Biochemist: Which surface of this bacterial ATP-binding protein does the nanobody cover? I number both chains sequentially, without an antibody scheme.

Target: MIQIIYGSKGSGKTKKIVELANTLAPNAKGVVVYLDRTNHRMHDLDRNIRLVDAGHYGLKTQQEVLAFVKGMLAANYDIELVFVDGLTRLLDCNISELKDFYDGIDELSNEFGIKFVITASGAKEELPEFIARYVND

Starting nanobody: QVQLVESGGGLVQPGGRLRLSCAASGFTSIRATMQWYRQSPGTERELVAAILIRSGDTDYGDSVKGRFTISRDNAKTTVYLEMNSLKPEDTATYYCSARVPGEQYWGRGTQVTVSS

Structural biologist: It covers the target's helical stretch around Asn110 and Glu111, neighboring loops, Met1 and Lys115 on strands, and helical Arg133. The structures, and the effects judged at their interfaces, are all computed rather than measured.

Biochemist: What does p.Ser55Leu do in the binder's CDR2?

Structural biologist: Ser55 only grazes the target's Glu80. With leucine, predicted affinity rises. Leu55 rests against Glu80, while binder Arg54 loses that contact. The larger side chain probably covers the glutamate's nonpolar stem better. This change is kept.

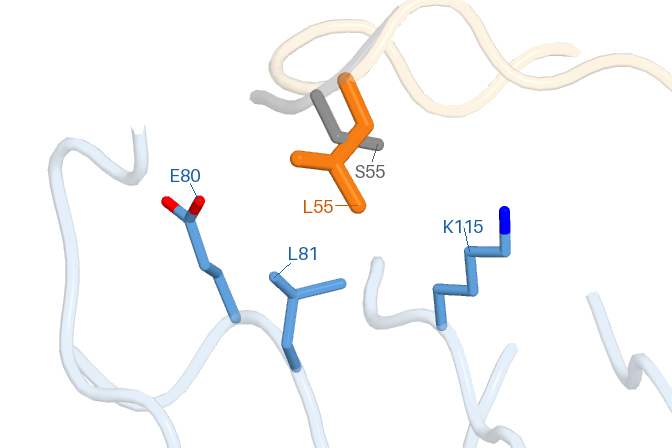
The p.Ser55Leu change near target Glu80, Leu81 and Lys115, with the old side chain gray, the new one orange and target residues blue. Throughout, dashed lines are the polar contacts of just the one model drawn; the text goes by what most predictions agree on, which may be fewer bonds.

Biochemist: And p.Asp59Tyr, also in CDR2?

Structural biologist: Asp59 touches the target's Met1 and forms a salt bridge with its Arg133. Predicted binding is much weaker, with no reliable placement of the binder. Losing the charge pair is a likely cause.

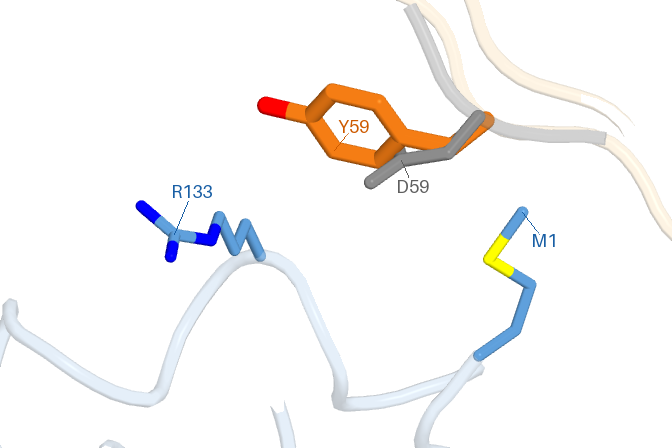
The p.Asp59Tyr change beside target Met1 and Arg133.

Biochemist: How about p.Thr58Leu + p.Pro101Trp?

Structural biologist: Thr58 in CDR2 brushes target Met1, and Pro101 in CDR3 lies against target Tyr77 and Phe112. The pair is computed to be strongly unfavorable, leaving the pose uncertain. Either larger side chain could crowd the interface.

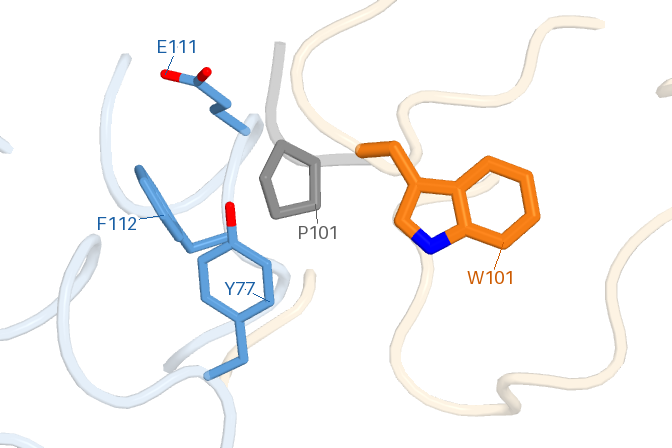
The p.Pro101Trp change, overlaid on the earlier pose, with target Tyr77, Glu111 and Phe112.

Biochemist: What happens with p.Leu52Asp + p.Pro101Asn?

Structural biologist: Leu52 in CDR2 nestles against the target's Met1, Gly113, Ile114 and Lys115, while Pro101 meets its two aromatic rings. Predicted affinity falls sharply, and no dependable pose emerges. Polar groups probably suit these nonpolar contacts poorly, though I cannot separate the two changes.

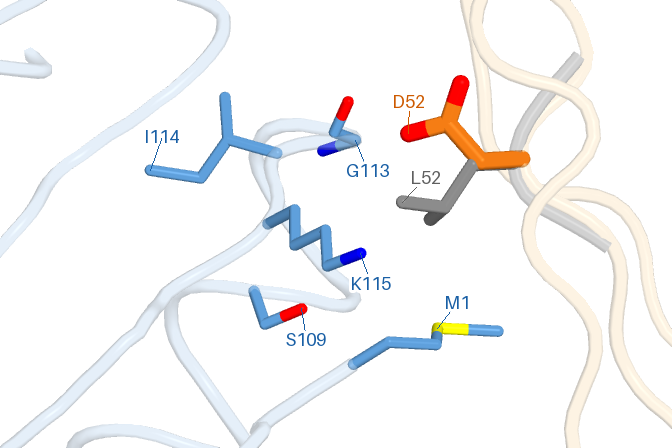
The p.Leu52Asp change, overlaid on the earlier pose, with target Met1, Gly113, Ile114 and Lys115.

Biochemist: And p.Ala32Asn + p.Gly102Ala?

Structural biologist: Ala32 in CDR1 has no consistent contact, and the backbone of Gly102 in CDR3 hydrogen-bonds to target Glu111. This mutant is a better predicted binder. Asn32 hydrogen-bonds to the Glu111 backbone and touches target Glu111, Phe112 and Gly113, while Ala102 preserves glycine's bond. Binder Arg99 gains contact with target Asn110, and binder Arg31 loses a hydrogen bond to the target's Tyr77 backbone. The asparagine's contacts may explain the gain, but neither change is tested alone. Both join Leu55 in the best design so far.

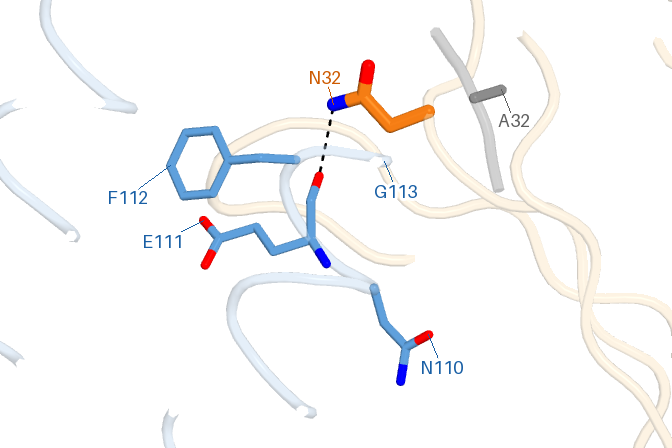
The p.Ala32Asn change beside target Glu111, Phe112 and Gly113.

Biochemist: On that background, what about p.Thr33Ser + p.Thr58Trp?

Structural biologist: Thr33 in CDR1 sits against target Asn110 and hydrogen-bonds to its backbone, whereas Thr58 just reaches Met1. Predicted binding is far weaker, without a trustworthy pose. Either the lost methyl or the added ring could be responsible.

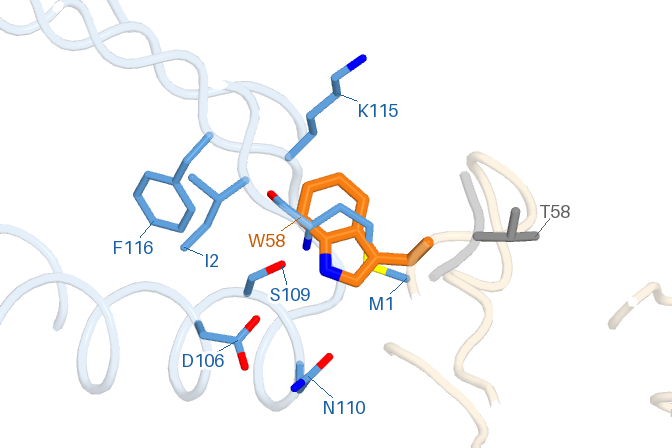
The p.Thr58Trp change, overlaid on the earlier pose, near target Met1, Ser109 and Asn110.

Biochemist: And p.Thr33Ser alone?

Structural biologist: It trims the threonine that holds target Asn110, and predicted affinity falls steeply. Ser33 keeps both the hydrogen bond and the contact, although binder Asn32 no longer lies against target Glu111. The methyl may steady the loop, but the contacts hardly explain so large a drop.

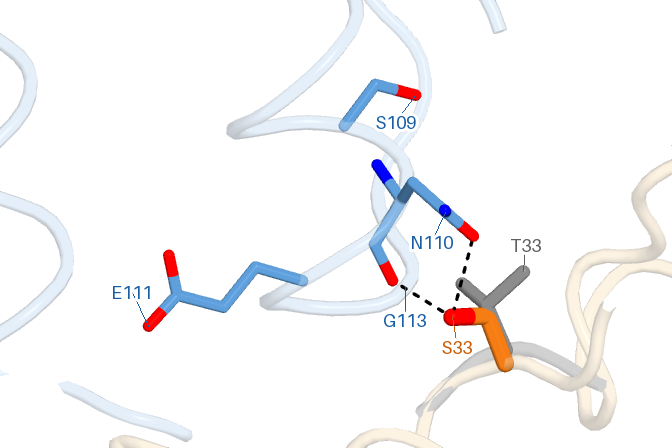
The p.Thr33Ser change near target Ser109, Asn110 and Glu111.

Biochemist: What does p.Arg99Gly do in CDR3?

Structural biologist: Arg99 forms a salt bridge with target Glu107 and runs along Asn110 and Glu111. Glycine is computed to be highly unfavorable, and the binder's position becomes uncertain. Presumably this acidic helix needs the long, positive side chain.

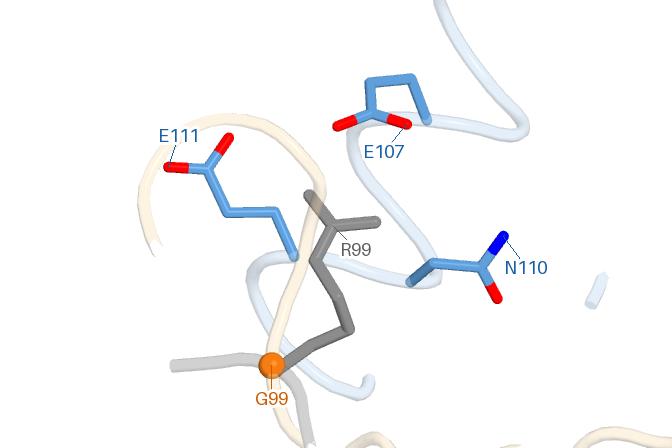
The p.Arg99Gly change, overlaid on the earlier pose, with target Glu107, Asn110 and Glu111.

Biochemist: How does p.Thr33Ser + p.Ala50Ser fare?

Structural biologist: Thr33 bonds to the target's Asn110 backbone, and Ala50 in CDR2 skims its Met1. The mutant is a much poorer predicted binder, with no convincing pose. Ser33 is already costly alone, so this says little about Ser50.

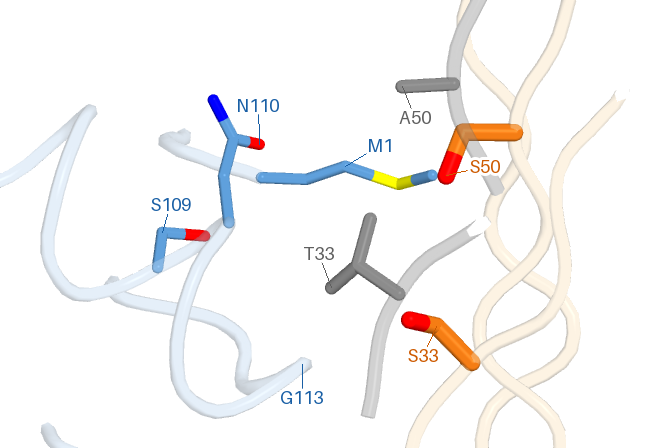
The p.Thr33Ser + p.Ala50Ser changes near target Met1, Asn110 and Gly113.

Biochemist: And p.Thr58Trp by itself?

Structural biologist: Thr58 has only its faint contact with target Met1. Predicted affinity falls a long way, and the pose is unresolved. That contact explains little, but tryptophan may be too bulky here or may distort CDR2.

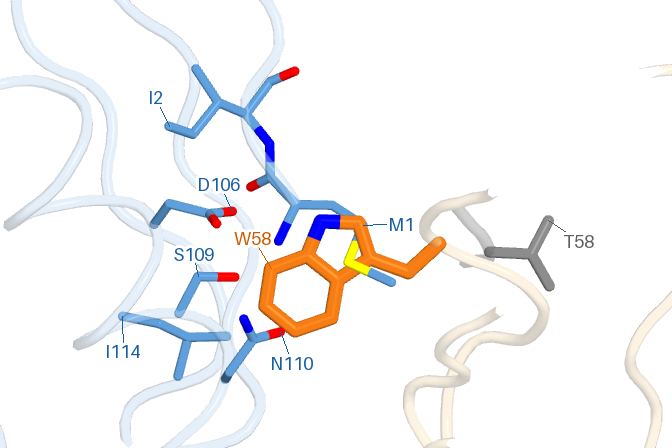
The p.Thr58Trp change, overlaid on the earlier pose, near target Met1, Ile2 and Asn110.

Biochemist: What about p.Thr33Ile?

Structural biologist: It replaces the hydroxyl that can bond to the target's Asn110 backbone. Predicted binding is much weaker. Ile33 touches target Met1, Asn110 and Gly113, and binder Arg54 reaches target Lys29, but position 33 loses its hydrogen bond. Binder Asn32 also loses its bond and its contacts with Glu111 and Phe112. Taken with serine, this suggests the site needs both threonine's hydroxyl and its shape.

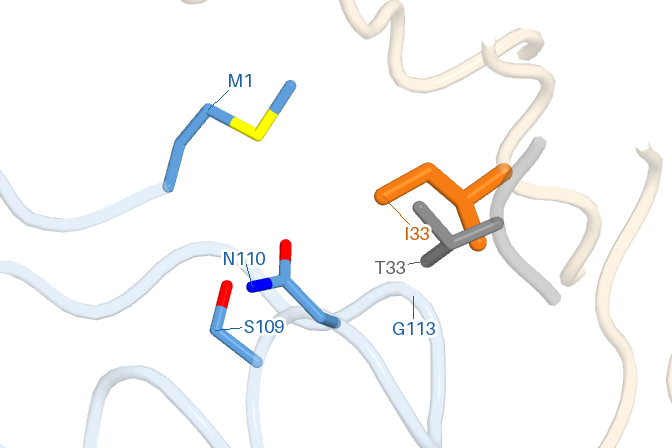
The p.Thr33Ile change among target Met1, Asn110 and Gly113.

Biochemist: And p.Gln35Asp + p.Arg99Lys?

Structural biologist: Gln35 in CDR1 lightly touches target Asn110, and Arg99 pairs with target Glu107. Together the changes are computed to be very unfavorable, with no reliable pose. Lysine keeps the charge but lacks arginine's broad bonding group, and aspartate adds negative charge near an acidic helix. Either could matter.

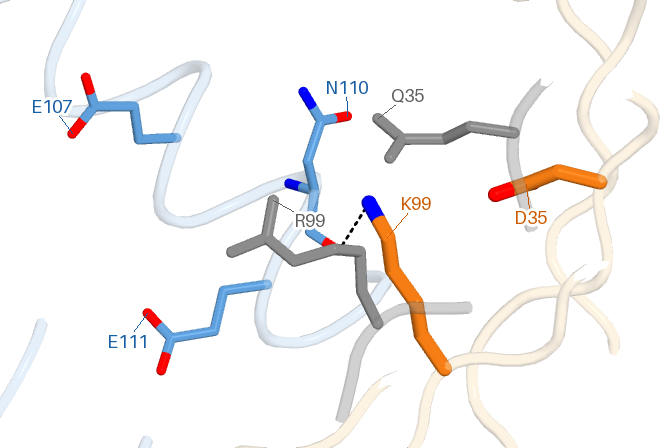
The p.Gln35Asp + p.Arg99Lys changes near target Glu107, Asn110 and Glu111.

Biochemist: What comes of p.Asp57Arg in CDR2?

Structural biologist: Asp57 contacts target Met1 and makes a salt bridge with Lys115. The result is a far poorer predicted binder that cannot be placed with confidence. Reversing the charge probably turns attraction to the lysine into repulsion.

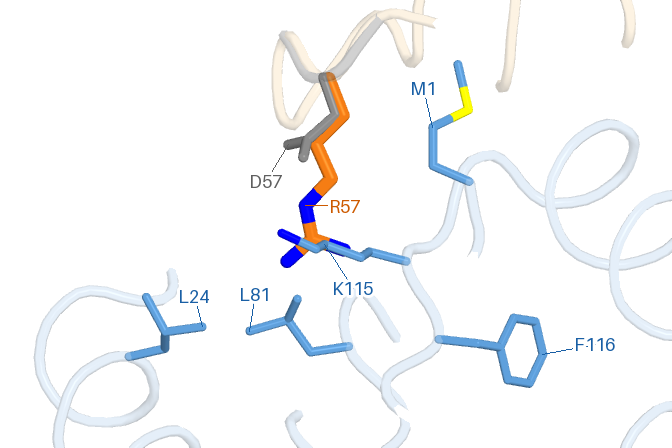
The p.Asp57Arg change, overlaid on the earlier pose, near target Met1 and Lys115.

Biochemist: And p.Leu55Pro?

Structural biologist: In the best design so far, Leu55 leans on target Glu80 and Lys115. Predicted affinity falls markedly, and the pose is in doubt. Proline has less reach and restricts the backbone, so it may bend CDR2 out of shape.

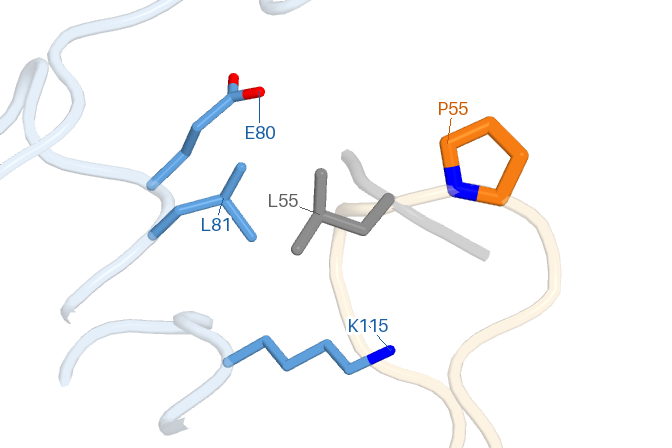
The p.Leu55Pro change, overlaid on the earlier pose, with target Glu80, Leu81 and Lys115.

Biochemist: How about p.Thr33Arg + p.Leu55Tyr?

Structural biologist: Thr33 holds target Asn110, and Leu55 covers target Glu80 and Lys115. Predicted binding is far weaker, and the binder shifts. Arg33 hydrogen-bonds to Asn110 and touches Gly113, while Tyr55 hydrogen-bonds to Glu80 and meets target Leu24, Leu81 and Lys115. Binder Arg54 reaches target Lys29, and binder Arg99 bonds to the Asn110 backbone. Yet binder Asn32 loses its hold on Glu111 and Phe112, as with Ile33. A larger residue at 33 may displace it, though tyrosine's share is unknown.

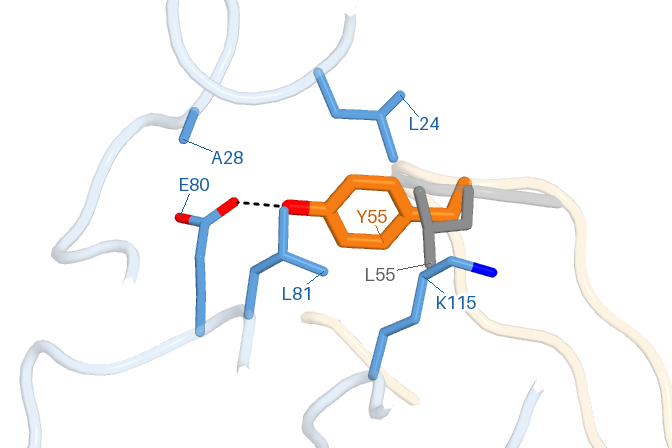
The p.Leu55Tyr change, with the old binder overlaid on the new pose, near target Leu24, Glu80, Leu81 and Lys115.

Biochemist: And p.Asp59Ile + p.Ala102Leu?

Structural biologist: Asp59 touches target Met1 and pairs with Arg133, and the Ala102 backbone bonds to target Glu111. The combination is computed to be strongly unfavorable, with no credible pose. Like tyrosine, isoleucine cannot form the salt bridge, though Leu102 may contribute too.

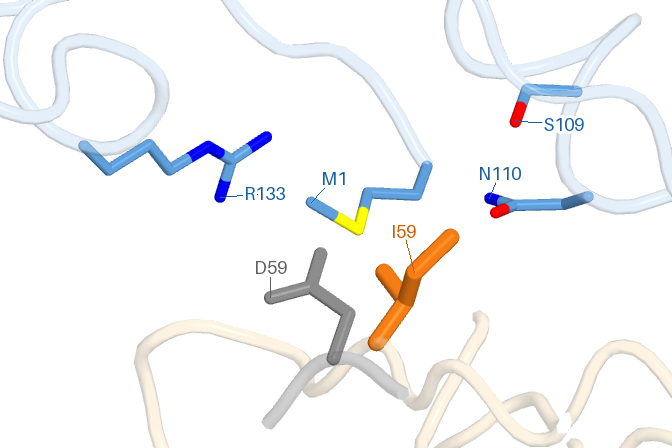
The p.Asp59Ile change near target Met1 and Arg133.

Biochemist: Which design comes out best overall?

Structural biologist: The one carrying p.Ala32Asn + p.Ser55Leu + p.Gly102Ala. Its predicted binding is much stronger than the starting nanobody's, although confidence in the modelled interface is only moderate.

Final nanobody: QVQLVESGGGLVQPGGRLRLSCAASGFTSIRNTMQWYRQSPGTERELVAAILIRLGDTDYGDSVKGRFTISRDNAKTTVYLEMNSLKPEDTATYYCSARVPAEQYWGRGTQVTVSS

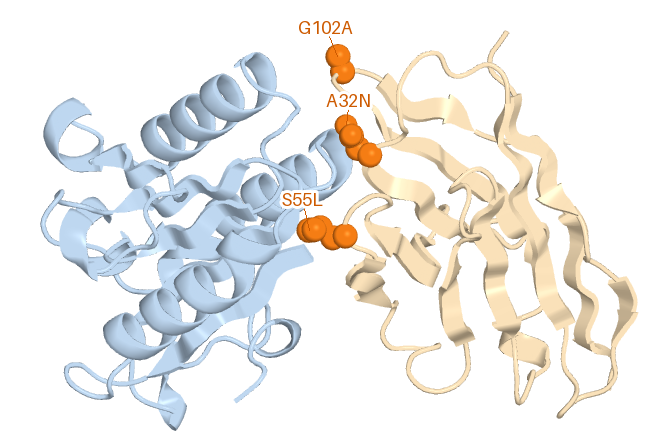
The whole final complex, with the target pale blue, the binder pale orange and side chains that differ from the start as orange spheres.

Biochemist: So what does this target want from a binder?

Structural biologist: The predictions favor matched charges, with binder Asp57, Asp59 and Arg99 facing target Lys115, Arg133 and Glu107, respectively. They favor small polar side chains along the target's exposed backbone, with binder Thr33 at Asn110 and Asn32 at Glu111, the latter introduced alongside Ala102. They also favor nonpolar contacts, with binder Leu55 over target Glu80 and Lys115 and, on evidence from paired changes only, Leu52 by Met1 and Ile114 and Pro101 against Tyr77 and Phe112.

They argue against removing or reversing those charges, putting bulk at binder position 58 or proline at 55, and replacing Thr33, even with serine. Extra contacts appear to be of little use when they loosen the binder's hold on the target's Asn110 to Phe112 stretch.